# Side-chain replacements in a nanobody against a Streptomyces carrier domain-containing protein

The target was a carrier domain-containing protein from Streptomyces.

Target sequence: MSTRHLAGDGSSNLEEIVLGVVAEVVRTDSVTPGDSFYDLGGTSLQAVRICTRLGPRLGTDISPDTLFESGDLAEFIQAIAAAWA

Starting nanobody, numbered sequentially like the target: QVQLVESGGGLVQAGGSLRLSCTASGRTSSLYAMAWFRQAPGKERDRVSAINLKAGITWYHDSVKGRFTISRDNAKNTVYLQMNSLKPEDTAVYYCAAARTAGAKIPEEYDYWGQGTQVTVSS

In silico complex, binder last:
Amino acid sequence: MSTRHLAGDGSSNLEEIVLGVVAEVVRTDSVTPGDSFYDLGGTSLQAVRICTRLGPRLGTDISPDTLFESGDLAEFIQAIAAAWA
Amino acid sequence: QVQLVESGGGLVQAGGSLRLSCTASGRTSSLYAMAWFRQAPGKERDRVSAINLKAGITWYHDSVKGRFTISRDNAKNTVYLQMNSLKPEDTAVYYCAAARTAGAKIPEEYDYWGQGTQVTVSS
Repeated sequence: MSTRHLAGDGSSNLEEIVLGVVAEVVRTDSVTPGDSFYDLGGTSLQAVRICTRLGPRLGTDISPDTLFESGDLAEFIQAIAAAWA
Repeated sequence: QVQLVESGGGLVQAGGSLRLSCTASGRTSSLYAMAWFRQAPGKERDRVSAINLKAGITWYHDSVKGRFTISRDNAKNTVYLQMNSLKPEDTAVYYCAAARTAGAKIPEEYDYWGQGTQVTVSS
């Protein structure tokens, strides 16, 4: 489990949250930013479940299309961050 | 139910730096975003920077990118705005604001406000 940054540049929490939710939904112990959702065997239903879990934790809605359009999880994370604001 | 208190404003020469602080108290677990706004006389209250309190992601207005940094200290329920390379155009009252939604962008979408702290940048 990753330690949160308490003195706060603030950006690492998103990665930790996203990778944790992906790992839970696809049922694997190990997910990295370089992993592709497709290569993890991710399904359309799992993408919806991931985004449904992420919304409440981030306080906004995230479209499953964002995940489908990302070549790896780092791109997904960056897309979420870029759309925020 | 949430109180915001700003500090750190003051007078500084152009090129200088200031750090603003905003400490939140009360039901802070309901908050999803905090932001700094600024308002110069005769101007609208504009969002300068914001932080997503759950995800830690940040946003900056183009006029401050590369000069200002927003950050947080969760242990102290405090958000900071580090303001470097200050210009006379940055002179304004700076307000801390907080929202119960992460998507708040305009002043009307923020639920809680501090009283403001004056920043004056002399040439």

Every structure, gain, loss and neutral effect described here was a computational estimate rather than a measurement.

1. Our model estimated that p.Ile51Val with p.Lys105Gln left binding about the same. In the binder's CDR2, residue 51 only grazed target Trp84 in either form, and in CDR3, Gln105 rested against target Ala85 as lysine had. The pose shifted, bringing binder Lys54 against target Leu58 but breaking the backbone hydrogen bond between binder Ala102 and target Gly59. The starting sequence remained the working design.

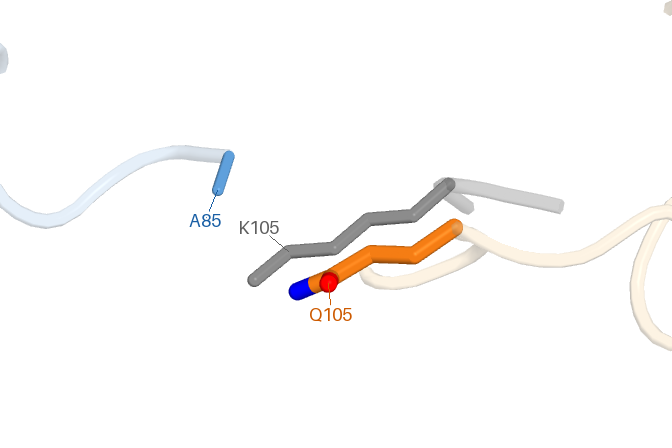
Position of p.Lys105Gln beside target Ala85, with the old side chain gray, the new one orange and target residues blue. Only one of the repeated predictions is pictured each time, with dashes for its possible hydrogen bonds; only those that persist from model to model count as bonds in the text.

2. Grafting p.Asn52Met, p.Ala55Leu and p.Gly56His onto the working design greatly loosened its predicted grip, and no reliable pose emerged. Binder Asn52 had hydrogen-bonded to the backbone of target Leu58, while Ala55 lay against target Leu14, their backbones hydrogen-bonded. The bulkier side chains may have crowded this stretch of CDR2.

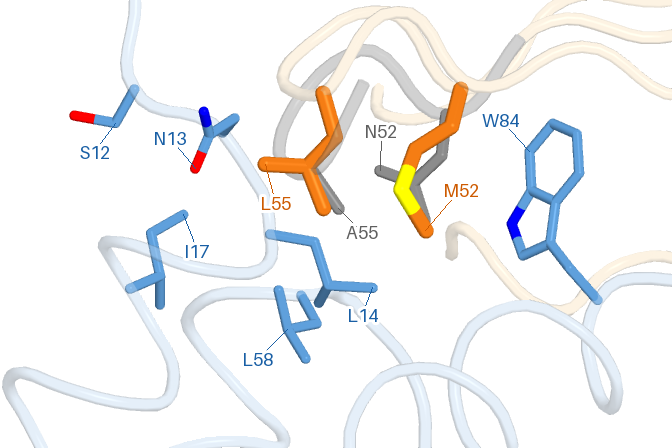
Replacements p.Ala55Leu and p.Asn52Met with target Asn13, Leu14, Ile17, Leu58 and Trp84.

3. The variant with p.Asn52Asp and p.Ile57Leu was predicted to bind far worse and gave no dependable pose. Binder Ile57 had fitted against the hydrophobic target residues Leu14, Ala81 and Trp84. Leucine branches differently, and aspartate brings a charge while removing a side-chain hydrogen-bond donor, so either could have been responsible.

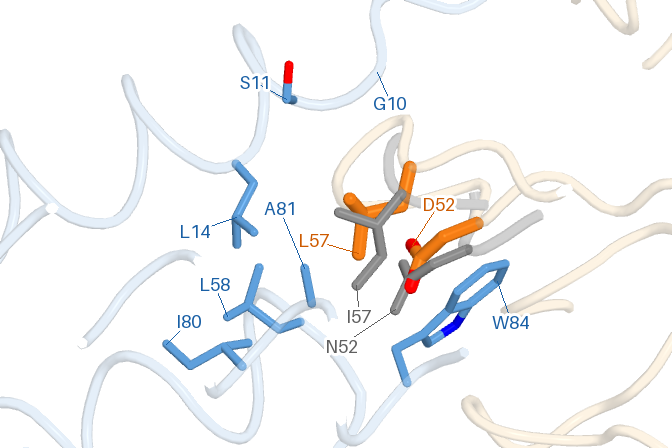
Replacements p.Ile57Leu and p.Asn52Asp with target Leu14, Leu58, Ala81 and Trp84.

4. In the modelled complex, p.Tyr32Gly with p.Ala55Gly reduced affinity and left the pose uncertain. Binder Tyr32, in CDR1, had leaned on target Leu58 and Gly59, and Ala55 on target Leu14. Glycine removed both side chains and probably made the loops more flexible.

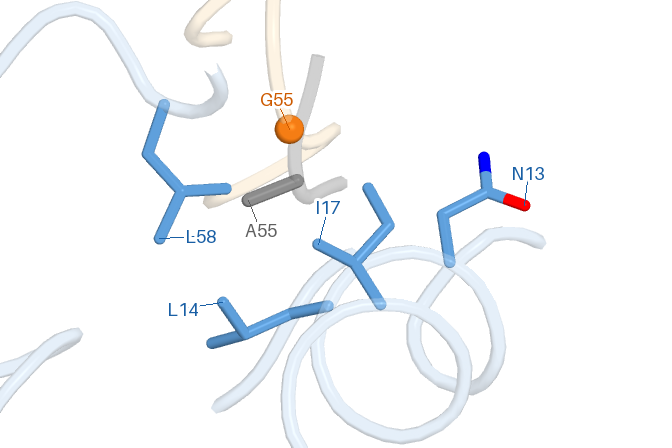
Replacement p.Ala55Gly with target Asn13, Leu14, Ile17 and Leu58.

5. Once the binder acquired p.Gly56Asn, p.Thr58Ser and p.Lys105Arg, the complex was predicted to be more stable. In a shifted pose, binder Asn56 packed against target Asn13, which glycine had hardly reached. Ser58 stayed peripheral, and Arg105 touched target Ala85 more lightly than lysine had. The polar contact surface at position 56 was a plausible source of the gain, though it was not tested alone. This variant became the working design.

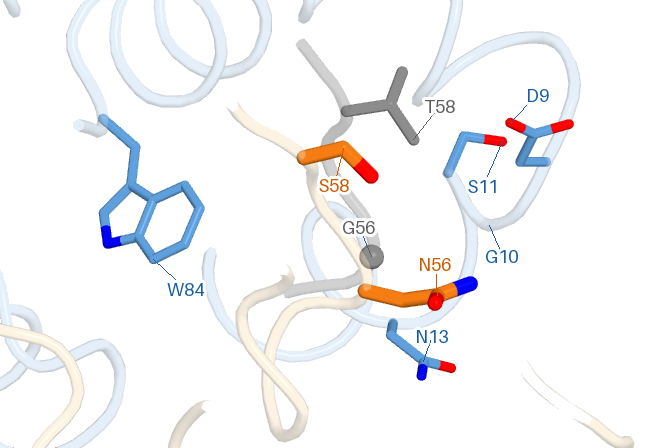
Replacements p.Gly56Asn and p.Thr58Ser with target Asp9, Gly10, Asn13 and Trp84.

6. Our model estimated that p.Ala50Met with p.Ala55Val diminished binding. Binder residue 50 still met target Trp84, but Val55 also lay against that ring, giving up alanine's packing and backbone hydrogen bond with target Leu14. Binder Asn56, Ile57 and Trp59 lost packing on target Asn13, Ala81 and Trp84, respectively. A new hydrogen bond from binder Arg47 to the target Trp84 backbone apparently could not compensate.

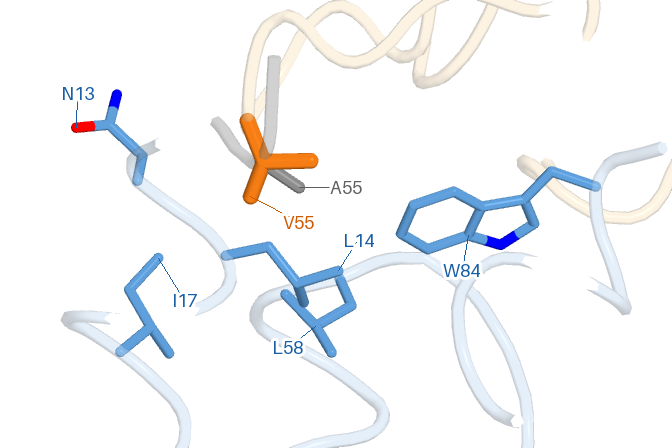
Replacement p.Ala55Val with target Asn13, Leu14, Leu58 and Trp84.

7. Adding p.Ile57Val and p.Ser58Glu sharply weakened the computed grip. Valine, one carbon shorter than isoleucine, kept target Leu14 and Trp84 but lost Leu6 and Ala81. Binder Glu58 found no lasting partner, whereas serine had brushed target Ser2 and Trp84. Poorer hydrophobic fit may have contributed, despite a new hydrogen bond from binder Arg105 to the target Ala83 backbone.

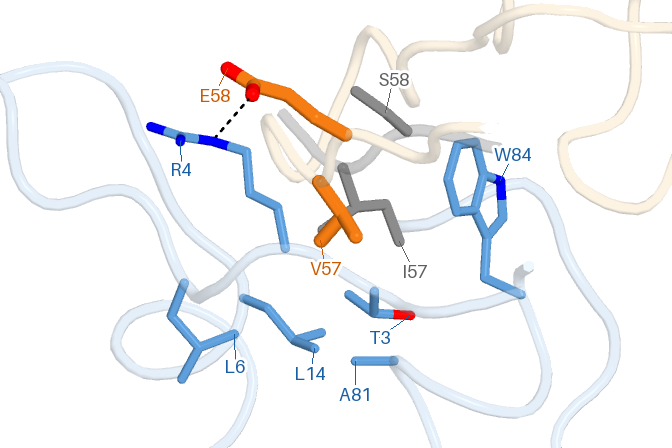
Replacements p.Ile57Val and p.Ser58Glu with target Leu6, Leu14, Ala81 and Trp84.

8. The variant with p.Tyr32Gln and p.Ala33Val was predicted to bind better. Binder Tyr32 had by now only skimmed target Pro56 and Arg57. Gln32 made no stable contact, and Val33 just reached target Trp84, so the benefit was probably indirect. As the pose shifted, binder Ala102 moved its packing from target Gly59 to Leu58, and Arg105 gained a hydrogen bond to the target Gly59 backbone. Hydrogen bonds from binder Asn52 to target Leu58 and from binder Ala102 to target Trp84 disappeared. This became the working design.

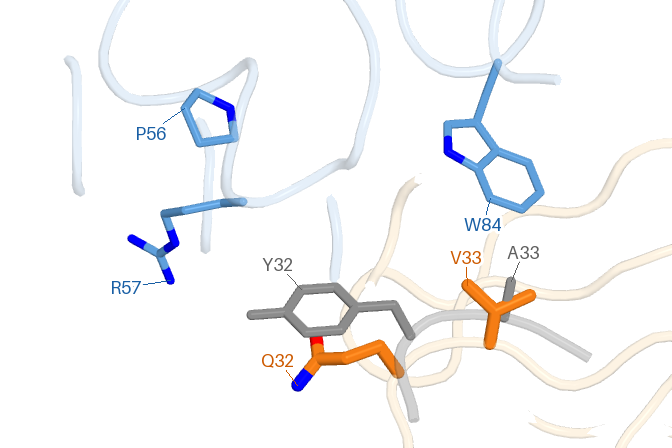
Replacements p.Tyr32Gln and p.Ala33Val with target Pro56, Arg57 and Trp84.

9. Together, p.Asn52Leu, p.Lys54Arg and p.Asn56Pro strongly reduced predicted affinity, with no credible pose. Binder Asn52 had rested on target Trp84, Lys54 had grazed target Asn13 and Ile17, and Asn56 had covered target Gly10 and Asn13. Proline restricts the backbone and may have distorted this CDR2 turn.

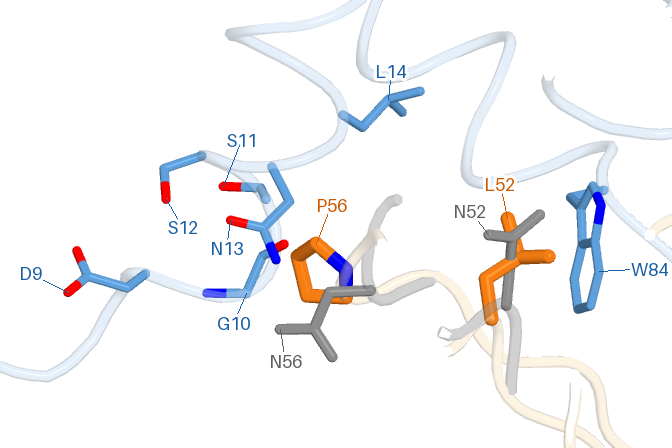
Replacements p.Asn56Pro and p.Asn52Leu, laid onto the working design's pose, with target Gly10, Asn13 and Trp84.

10. With p.Ile57Tyr, p.Ser58Lys and p.Arg105Tyr, the complex was expected to be much less stable, and its pose was unresolved. A tyrosine ring may have fitted poorly where binder Ile57 had met target Leu14, Ala81 and Trp84. Tyr105 was also unlikely to reproduce arginine's hydrogen bonds to the backbones of target Gly59 and Ala85.

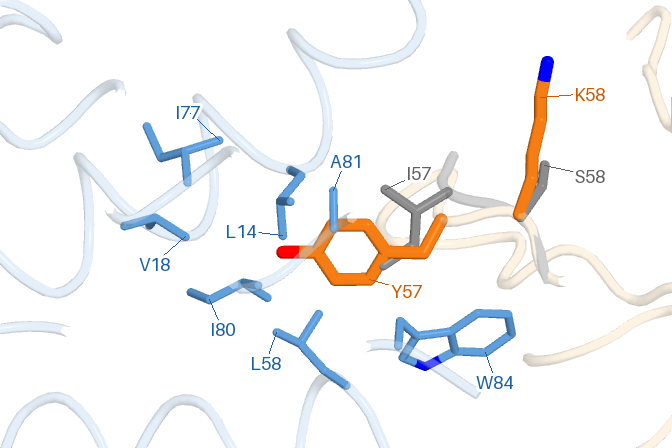
Replacements p.Ile57Tyr and p.Ser58Lys, laid onto the working design's pose, with target Leu14, Ile80, Ala81 and Trp84.

11. Our model estimated that p.Ser58Tyr with p.Arg105Ser greatly diminished binding, and it settled on no trustworthy pose. Serine at binder position 105 was probably too short to bridge target Gly59 and Ala85. Tyr58 also added bulk where there had been only a glancing contact with target Trp84.

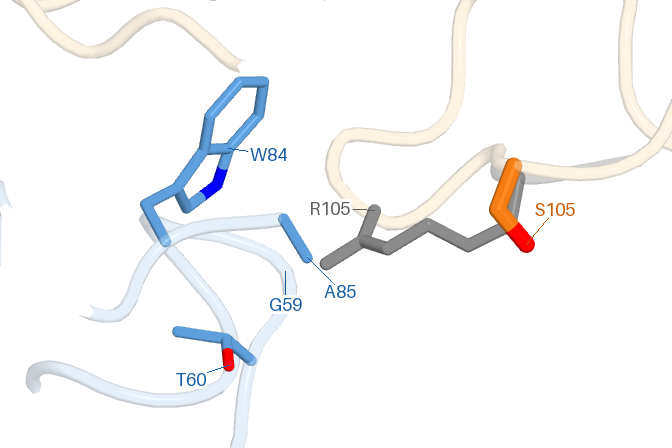
Replacement p.Arg105Ser, laid onto the working design's pose, with target Gly59, Thr60, Trp84 and Ala85.

12. Grafting on p.Ile51Leu, p.Ile57Val and p.Gly103Glu loosened the predicted grip considerably. Binder Leu51 remained marginal, Val57 kept isoleucine's partners, and Glu103 pressed on target Gly59, which glycine had only grazed. In a shifted pose, backbone atoms of target Leu58 and Trp84 gained hydrogen bonds, but packing was lost between binder Ala50 and target Trp84 and between binder Ala102 and target Leu58. That packing may have mattered more, although the contacts did not explain so large a drop.

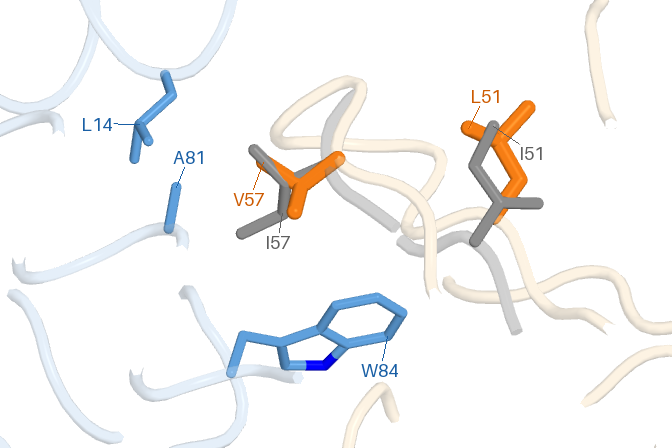
Replacements p.Ile57Val and p.Ile51Leu with target Leu14, Ala81 and Trp84.

13. The variant with p.Ile57Pro, p.Trp59Tyr and p.Arg105Leu was predicted to bind far worse and could not be placed reliably. All three replaced binder residues had touched target Trp84 or Ala85. Proline constrains the backbone, tyrosine offers a smaller ring than tryptophan, and leucine's side chain cannot donate hydrogen bonds, so each could have contributed.

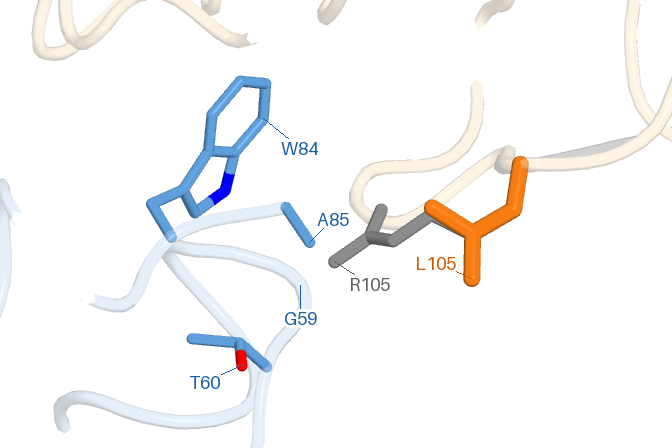
Replacement p.Arg105Leu, laid onto the working design's pose, with target Gly59, Thr60, Trp84 and Ala85.

14. In the modelled complex, p.Asn56Gly, p.Ser58Lys and p.Arg105Lys reduced affinity markedly. Binder Gly56 scarcely reached target Asn13, and Lys58 stayed peripheral. Lys105 hydrogen-bonded to target Ala85 but no longer to Gly59, suggesting that charge alone could not replace arginine's forked hydrogen-bonding group. Binder Asn52 and Ala102 regained hydrogen bonds, but Arg47 lost its bond to target Ala85, and Ala50 and Ala102 lost their packing.

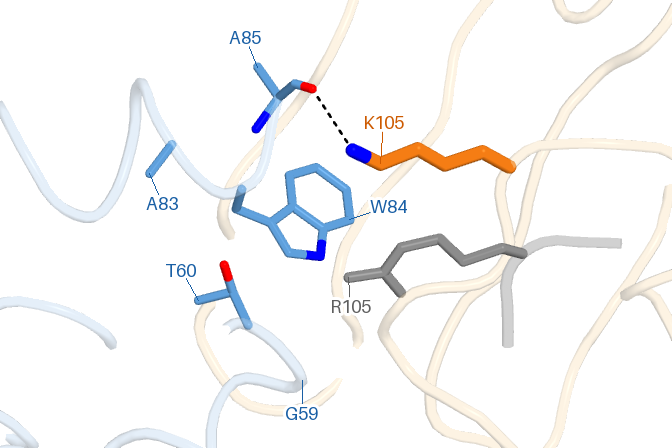
Replacement p.Arg105Lys with target Gly59, Thr60, Trp84 and Ala85.

15. When the binder acquired p.Asn52Ile, p.Ile57Trp and p.Gly103Asp, predicted stability fell steeply and no convincing pose remained. Binder residues 52 and 57 had both lain against target Trp84, where larger side chains may have disturbed the fit. Asp103 also added a charge where glycine had skimmed target Gly59.

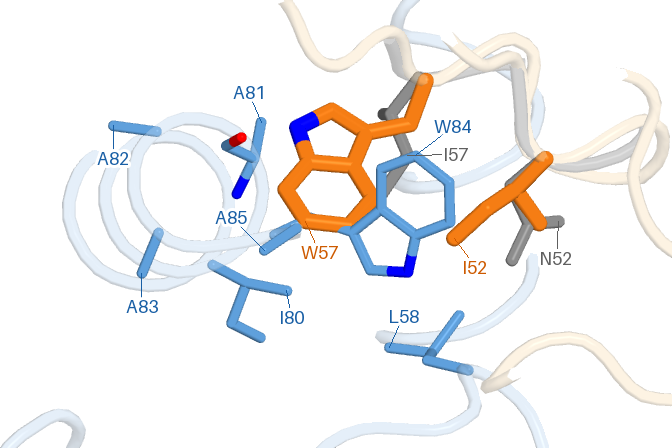
Replacements p.Ile57Trp and p.Asn52Ile, laid onto the working design's pose, with target Leu58, Ala81, Trp84 and Ala85.

16. Our model estimated that p.Asn52Leu, p.Lys54Ile and p.Asn56Gln left binding essentially unchanged. In a shifted pose, binder Leu52 packed on target Leu58 as well as Trp84, Ile54 on target Ala7 and Ile17, and Asn74 on target Asp9. Gln56 traded packing on target Gly10 and Asn13 for a hydrogen bond to the target Ser12 backbone. Leucine was thus tolerable at 52, pointing to its companions in variant 9 as the likelier problem. The working design was retained.

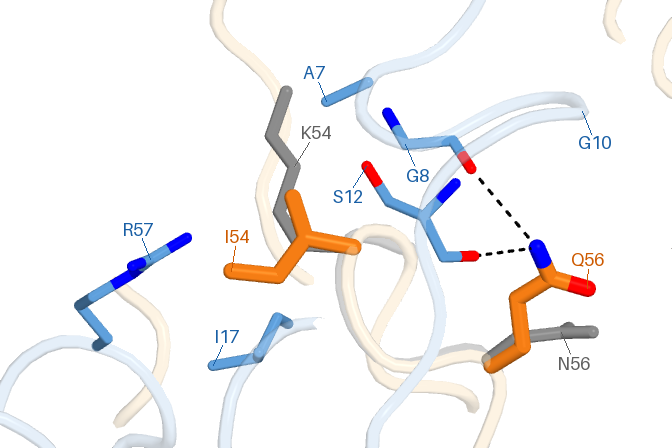
Replacements p.Lys54Ile and p.Asn56Gln, with the old binder laid onto the new pose, beside target Ala7, Gly10, Ser12 and Ile17.

17. Adding p.Ala55Leu and p.Arg105His greatly loosened the computed grip. Binder Leu55 kept alanine's contacts with target Leu14 and also reached target Arg57 and Leu58. However, the shorter His105 retained only the hydrogen bond to target Ala85, losing the one to Gly59. Binder Ala102 gained a hydrogen bond to target Trp84, while Ala50 came off that residue. The lost bridge and packing may have outweighed the additions.

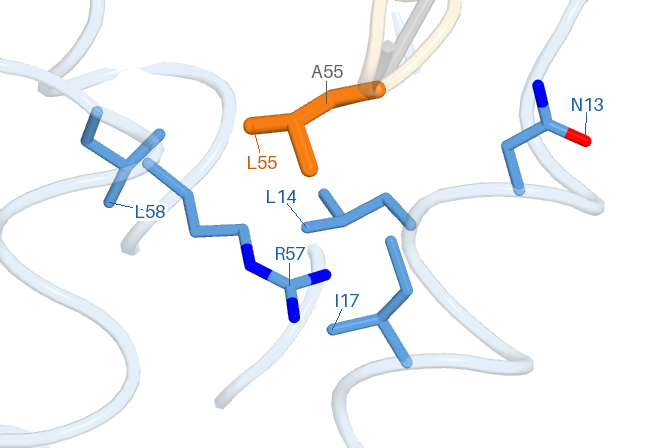
Replacement p.Ala55Leu with target Leu14, Ile17, Arg57 and Leu58.

The best design overall was variant 8, carrying p.Tyr32Gln, p.Ala33Val, p.Gly56Asn, p.Thr58Ser and p.Lys105Arg. It was predicted to bind far better than the starting nanobody, with a confidently modelled interface.

Final sequence: QVQLVESGGGLVQAGGSLRLSCTASGRTSSLQVMAWFRQAPGKERDRVSAINLKANISWYHDSVKGRFTISRDNAKNTVYLQMNSLKPEDTAVYYCAAARTAGARIPEEYDYWGQGTQVTVSS

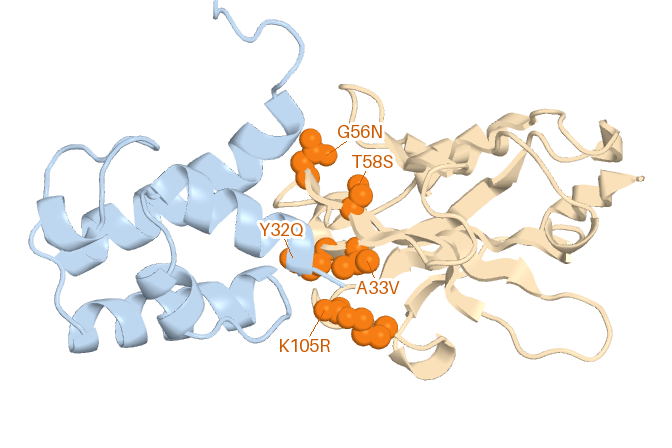
The whole final complex, with the target pale blue, the binder pale orange and side chains that differ from the start as orange spheres.

The predictions favored a binder that gathered Ala50, Asn52, Ile57 and Trp59 around target Trp84, with Ala102 against target Leu58. Isoleucine at binder position 57 also reached target Leu14 and Ala81, and every variant replacing it fared far worse. At binder position 55, alanine combined modest packing with a backbone hydrogen bond to target Leu14, and variants with smaller or larger residues there all lost ground.

At the polar edges, the predictions favored an amide side chain at binder position 56, near target Gly10 to Asn13, and a small serine at 58. They also favored arginine at binder position 105, bridging the backbones of target Gly59 and Ala85, with framework Arg47 also hydrogen-bonding to Ala85. The binder's CDR1 needed little direct contact.

Changes to avoid, by these predictions, included proline at binder positions 56 or 57, bulk or charge at 58, acidic residues at 103, and loss of the Arg105 bridge. Because replacements always came in groups, each of these preferences remained an inference.